# A nanobody interface with an archaeal thioesterase domain

## The starting design

The starting design is a nanobody that lies across several strands of its target, a thioesterase domain-containing protein from a Euryarchaeota archaeon. All structures and changes in binding described here come from computation, not experiment.

Target sequence: MSDELSQPSKINGISKSLGIEMKSFGDGVAVFEVTVTEKHLNKGGVAFGGLHASLLDSSMGAALVSTLKVDEWCATGNLTINYLEASFLGDNLISTGRIVRRGKTLAHLFGEIIDENGKIHANATGIWNIWSSKPHKFSNKNK

Starting nanobody: QVQLQESGGGLVQPGGSLRLSCAASGTIVKKSVVGWYRQAPGKERELVASIYRDGGIKYAESVEGRFTISRDNVKNTLYLQMNSLKPEDTAMYYCRDYVNMSWGQGTQVTVSS

The predicted pose of the binder on its target:
Amino acid sequence: MSDELSQPSKINGISKSLGIEMKSFGDGVAVFEVTVTEKHLNKGGVAFGGLHASLLDSSMGAALVSTLKVDEWCATGNLTINYLEASFLGDNLISTGRIVRRGKTLAHLFGEIIDENGKIHANATGIWNIWSSKPHKFSNKNK
Amino acid sequence: QVQLQESGGGLVQPGGSLRLSCAASGTIVKKSVVGWYRQAPGKERELVASIYRDGGIKYAESVEGRFTISRDNVKNTLYLQMNSLKPEDTAMYYCRDYVNMSWGQGTQVTVSS
């Protein structure tokens, strides 16, 4: 069994399409950022809450991944978000994810989104599941 | 119990220089994401510069080329070297530890002839 820690994953999928960028990764912490653009806005002219959710899930998940051995796997089990301030076009959002407590099969995580003024736009708590090896149900080749 | 203490502010003429310090305790600057913010009278607080764990740095456009963020991992201290100061740089300057979500109390910088 390898003792080597996991490396940060390349941003892809929904995170890439939203313009989310990883800025820091390691020691149970990760920082992700995004600038709010037209594609993020709902019909009311504020950023859609899915943007914040994507940002928080990414930063919190990466925080946990930074402590995983290369053979280990994790997946989001629960993500609870408090939306505290509206985000507007041009806002620079910074999401910090960190481990509150990691056990063998579960981790408790916390995340916070601030803007360039240091105002909190959202925070979150969550639970991630941990496996000692990648479950077959998450294999891309099984489909 | 993260404590961040800023120092090094003061009154300076336009074109002058100042170096701000942020002494940290209860957190390890090398293992964190840290930065400087400022708030001018009547304005919203704004990011000035950040330094990430891997050493990557971000500056606000208005200060790039004039300000330099750095850290001293032995002293556990964050710095902001401010050169070519302008009246619009007048503000209360705060340090921030993103990981512990902590702010310092601030140090005043005043640029005036």

Residues are numbered sequentially along each chain, not by an antibody scheme.

In CDR1, V33 packs against target V31. In CDR2, Y52 rests on target K23 and S24 and hydrogen-bonds to target E33, while R53 and K58 form salt bridges with target D27 and E33, respectively. CDR3 places Y98 on target I94 and I114, V99 on target V29, and M101 on target F110 and E112, with R96 also pairing with that glutamate. Framework residues Y37, E44, R45, L47 and W103 meet the target loop from E116 to G118.

Each step edits the running best, initially this design, and is compared with it.

## CDR loops on the target's strands

The first step combines Y52F and V99D and gives a better predicted binder. Without its hydroxyl, F52 loses the hydrogen bond to target E33 and the contact with S24, but stays on K23. D99 still packs on target V29, reaches V31 and hydrogen-bonds to S24. The binder's Y98 also gains a backbone hydrogen bond to target T96, while R53 shifts its packing from target G26 and D27 to S24. The new polar contacts may outweigh the lost one, though neither edit can be credited alone. Both are carried forward.

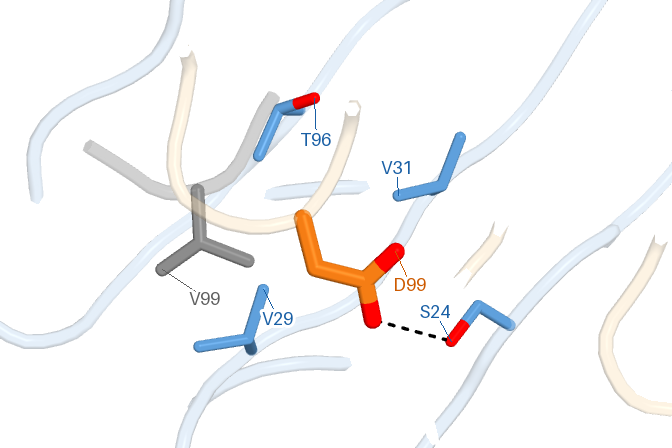
V99D beside target S24, V29, V31 and T96, with the old side chain in gray, the new one in orange and target residues in blue. These views use one predicted model apiece and draw its polar contacts as dashes; the text counts only contacts that most of the models share.

K31H, in CDR1, makes neither a better nor a poorer predicted binder. The lysine forms a salt bridge with target D27 and a backbone hydrogen bond to S24, whereas histidine only grazes S24. Those contacts appear to be dispensable, and the running best is unchanged.

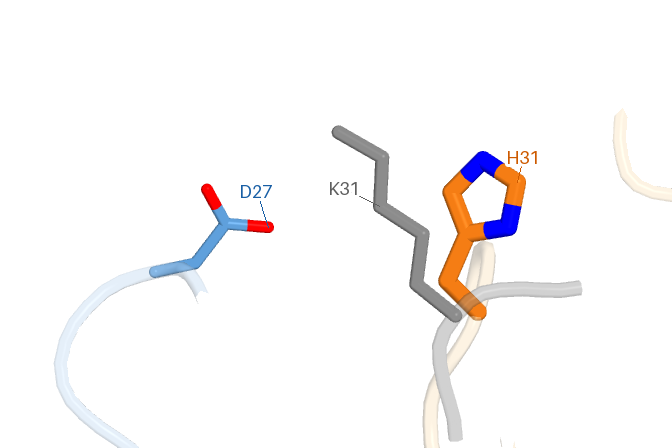
K31H shown with target D27.

With M101N in CDR3, the design is a far poorer predicted binder. Methionine lies across target T96, R98, F110 and E112, and the asparagine variant cannot be placed on the target with confidence. A short polar amide is probably a poor cover for the aromatic ring and the nonpolar portions of the surrounding side chains. M101 stays.

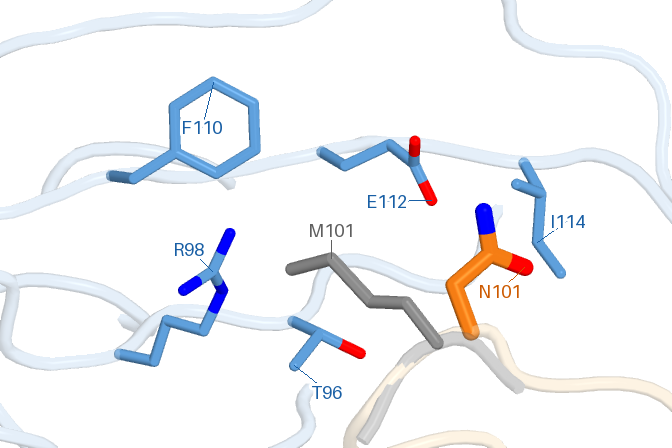
M101N, laid onto the earlier design's pose, with target T96, R98, F110, E112 and I114.

V33A, in CDR1, yields a far better predicted binder. Valine packs on target K23, S24 and V31, while alanine only brushes the latter two. Elsewhere, binder R53 trades a hydrogen bond to the backbone of target F25 for one from its own backbone to S24, binder D99 loses its bond to S24, and binder M101 reaches target G111. The reduced packing does not itself explain the gain; perhaps removing a branched side chain lets the neighbouring loops settle. A33 joins the running best.

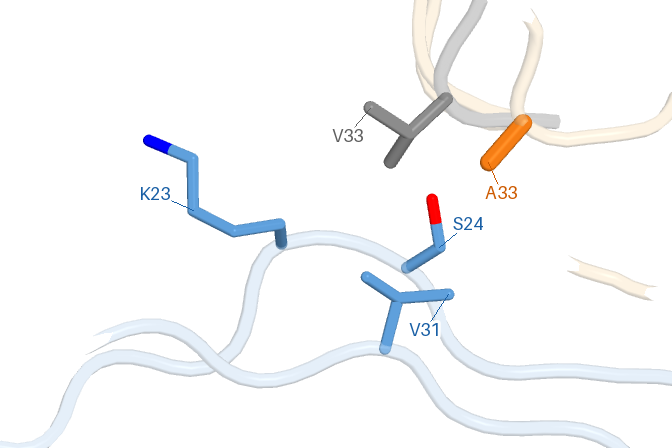
V33A among target K23, S24 and V31.

## CDR2 and the strand at target K23

Pairing R53L in CDR2 with N100Y in CDR3 produces a far poorer predicted binder. Leucine gains a backbone-to-backbone hydrogen bond with target K23 and still packs on S24, but loses the arginine's salt bridge with D27 and its backbone bond to S24. Tyrosine gives up the asparagine's hydrogen bond to target R98 and finds no lasting contact. Either edit could be responsible, and neither is kept.

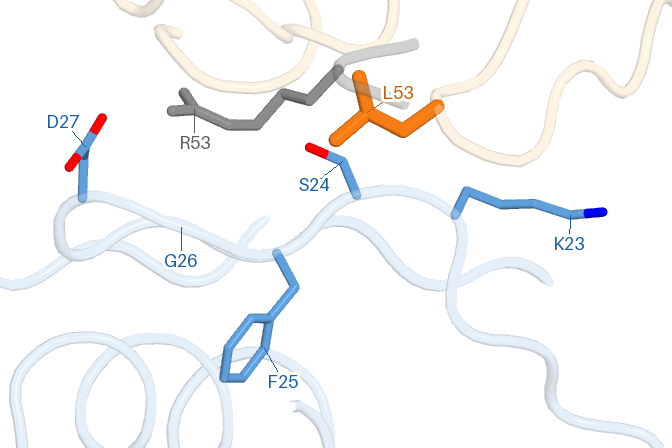
R53L along target K23, S24, F25, G26 and D27.

The next step, K30S with R53G, gives a better predicted binder. K30 only skims target D27, and serine has no persistent contact. G53 also forfeits the salt bridge with D27, but keeps the backbone bond to target S24 and adds one to the backbone of K23. Binder A33 now packs on target V31, and in the framework E44 trades its hydrogen bond to target N117 for a salt bridge with K119, as R45 gains a backbone bond to N117. Close backbone pairing may be worth more here than the arginine's charge, although the edits are not separated. Both are carried forward.

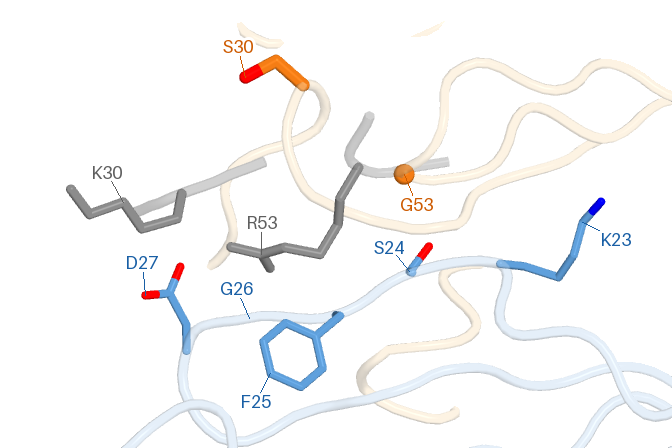
R53G and K30S with the target stretch from K23 to D27.

F52A and D54E together make a far poorer predicted binder. The phenylalanine spans target K23 and I94, whereas alanine reaches only K23. In the running best, D54 engages target K23 through a backbone hydrogen bond, packing and a salt bridge; glutamate has the same charge but scarcely touches it. Binder K58 also ends up near the like charge of K23. The loss could reflect the missing ring, the longer acid or both, and the pair is dropped.

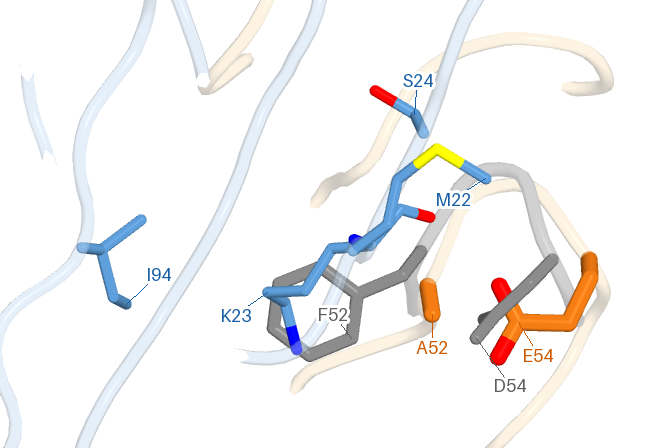
F52A and D54E near target M22, K23, S24 and I94.

D54F with Y98F is likewise a far poorer predicted binder, and no reliable pose emerges. Phenylalanine at binder position 54 cannot form the salt bridge with target K23. At binder position 98, it removes the hydroxyl from a residue that packs on target I94 and I114. The first is the larger chemical change, but their effects cannot be separated. Neither is retained.

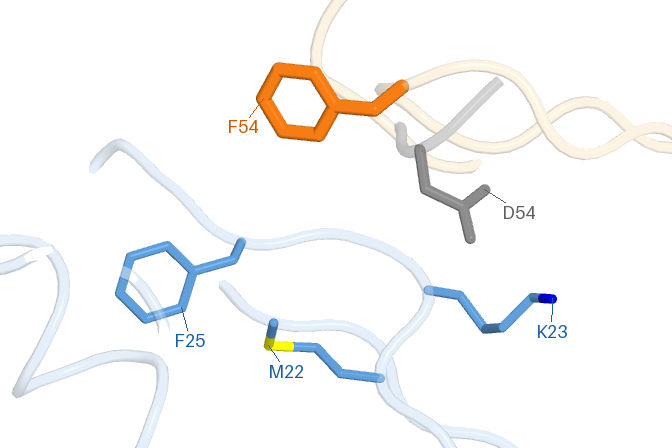
D54F, laid onto the earlier design's pose, with target M22, K23 and F25.

## The surfaces around target F110 and D27

Combining S32L in CDR1 with M101D leaves a far poorer predicted binder, whose position on the target is uncertain. S32 has no stable target contact to lose, though leucine could disturb its loop. Aspartate replaces methionine's broad packing with a short, charged group near target F110 and the acidic E112. That mismatch would agree with M101N, without clearing S32L. The running best stands.

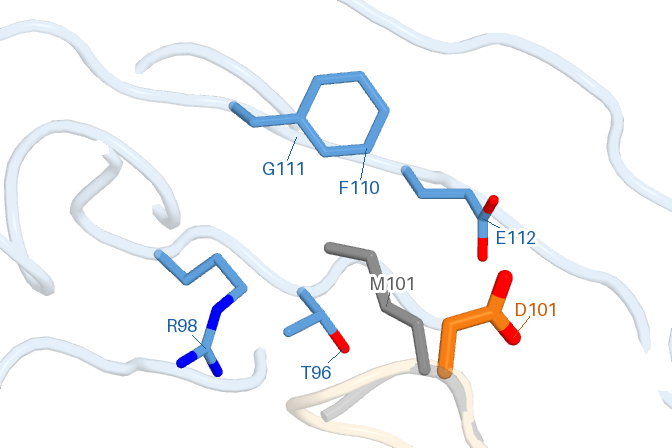
M101D, laid onto the earlier design's pose, with target T96, R98, F110, G111 and E112.

D99T with M101F is a poorer predicted binder. Threonine preserves the aspartate's packing on target V29 and its backbone hydrogen bond to target R98. Phenylalanine covers most of the methionine's patch, missing only target G111. Such similar contacts do little to explain the decline, though removing a negative charge near target R98 may matter. The edits are set aside.

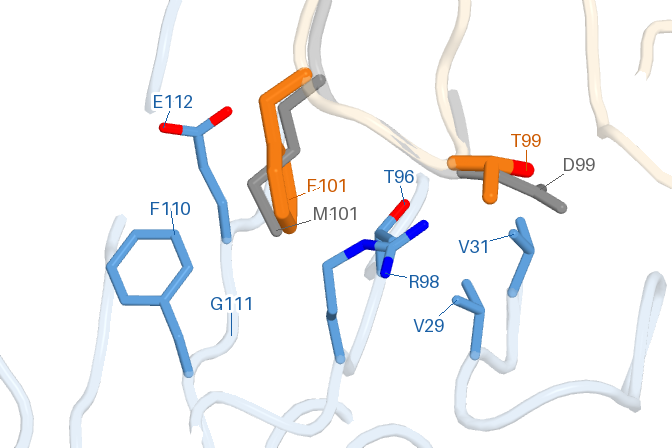
M101F and D99T with target V29, V31, T96, R98, F110, G111 and E112.

After K31R, the design is about as good a predicted binder as before. Arginine keeps the positive charge but makes only glancing contact with target D27, losing the lysine's salt bridge. As with histidine, the loss seems to cost little. K31 remains.

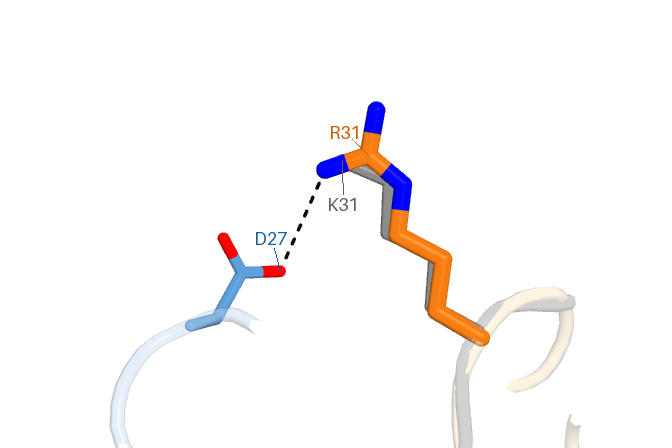
K31R beside target D27.

G53T with M101F also gives a comparable predicted binder. Threonine loses the backbone pairing with target K23, but keeps the backbone bond to S24 and adds packing and further hydrogen bonding there. F101 again covers the patch around target F110 without reaching G111. Unless the edits offset each other, both are tolerated, which casts some suspicion on D99T in the earlier pair. The running best does not change.

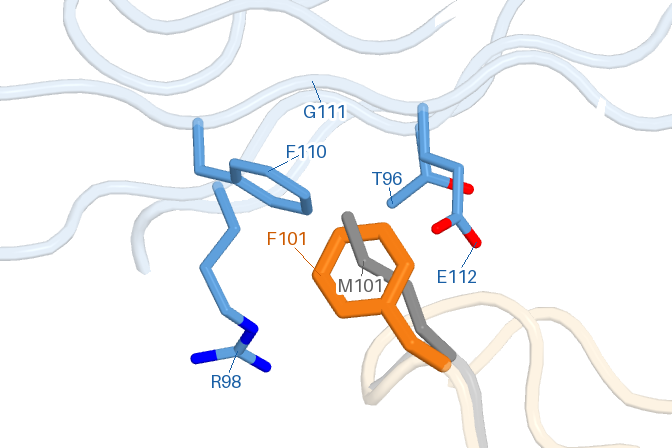
M101F against target T96, R98, F110, G111 and E112.

## Charged contacts in the CDRs

D54Q combined with D99S makes a far poorer predicted binder. Glutamine leaves target K23 to pack on S24 and hydrogen-bond to the backbone of F25. Binder G53 loses its pairing with K23 as well, and F52 leaves target I94 for V31. Serine stays on target V29 but loses the backbone bond to target R98. Both CDR2 and CDR3 thus give up polar contacts, so the blame cannot be assigned. Both aspartates stay.

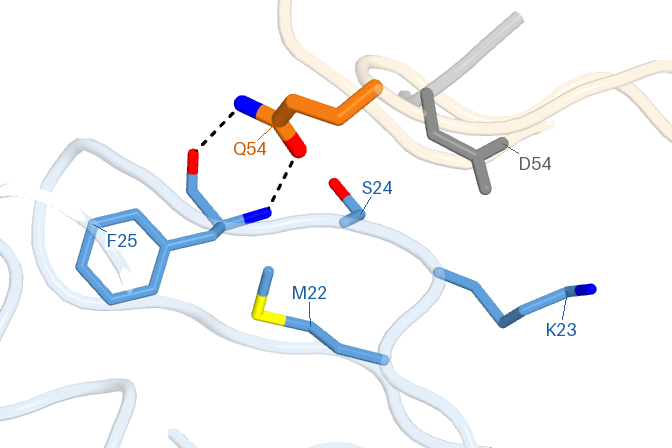
D54Q near target M22, K23, S24 and F25.

G53Q with D99V results in a far poorer predicted binder that lacks a dependable pose. Glutamine puts a long side chain where glycine's backbone meets target K23 and S24, and valine removes the charge from the residue contacting target V29 and R98. Earlier designs accommodate both a long arginine at binder position 53 and valine at 99, so bulk alone is an incomplete explanation. Neither edit is kept.

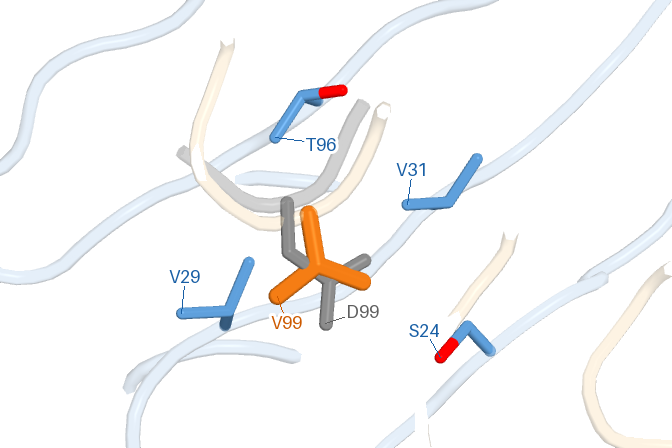
D99V with target S24, V29, V31 and T96.

D54G alone gives a poorer predicted binder. Glycine loses the salt bridge, packing and backbone bond with target K23, retaining only faint contact with K23 and S24. Neighbouring G53 also loses its pairing with K23. This suggests that the aspartate helps hold CDR2 against the strand, consistent with the declines whenever it is replaced. D54 is retained.

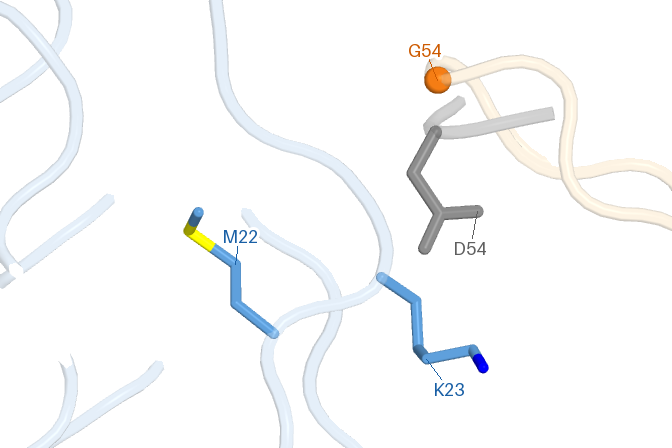
D54G beside target M22 and K23.

K31R with R96D is a far poorer predicted binder, and its placement on the target is unresolved. Since K31R alone changes little, R96D is the likely cause. It replaces the CDR3 salt bridge to target E112 with an acid that would be expected to repel that glutamate. The pair is discarded.

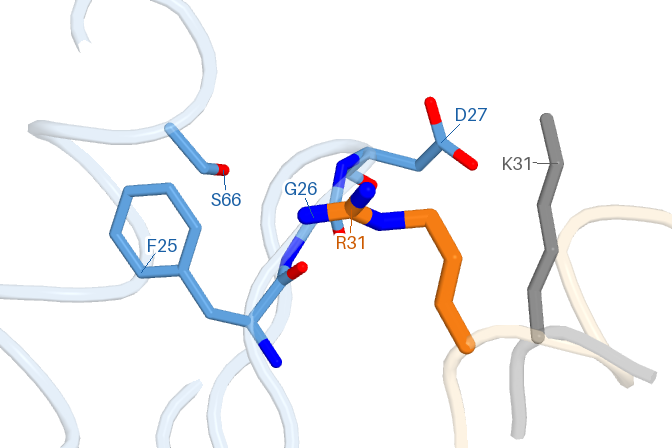
K31R, laid onto the earlier design's pose, with target F25, G26, D27 and S66.

## What the target asks of a binder

The overall best design carries K30S, V33A, Y52F, R53G and V99D. It is a far better predicted binder than the starting design, and its interface is modelled with confidence.

Final nanobody: QVQLQESGGGLVQPGGSLRLSCAASGTIVSKSAVGWYRQAPGKERELVASIFGDGGIKYAESVEGRFTISRDNVKNTLYLQMNSLKPEDTAMYYCRDYDNMSWGQGTQVTVSS

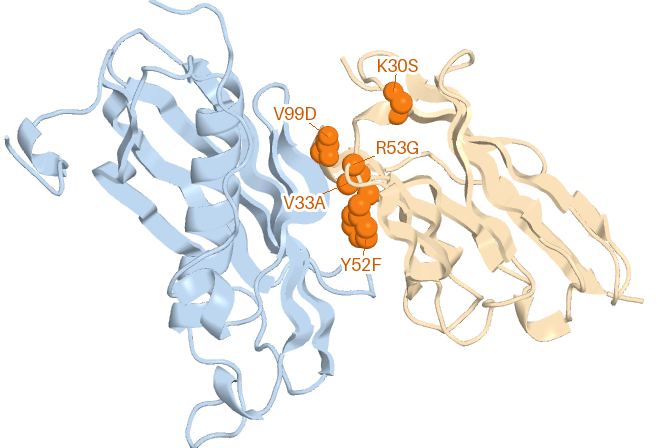
The final complex, with the target in pale blue, the binder in pale orange and side chains that differ from the start as orange spheres.

The predictions favor a CDR2 that pairs its backbone with target K23 and S24. Glycine at binder position 53 suits this arrangement, and threonine appears tolerated. Aspartate at 54 supplies a short acid for target K23, while F52 spans K23 and I94. In CDR1, alanine is clearly favored over valine at 33, whereas the salt bridge from K31 to target D27 seems optional.

In CDR3, the predictions favor a large nonpolar side chain at 101 over target F110, with methionine preferred and phenylalanine plausible. They also favor a positive charge at 96 opposite target E112. Aspartate at 99, near target V29 and R98, is supported only by paired edits. Binder Y98 on target I94 and I114, N100 on target R98, K58 on target E33 and the framework on the loop from target E116 to K119 complete the interface, though their separate contributions are untested.

The changes to avoid, on these predictions, are short polar or acidic residues at binder position 101, charge reversal at 96 and replacement of D54, even with another acid.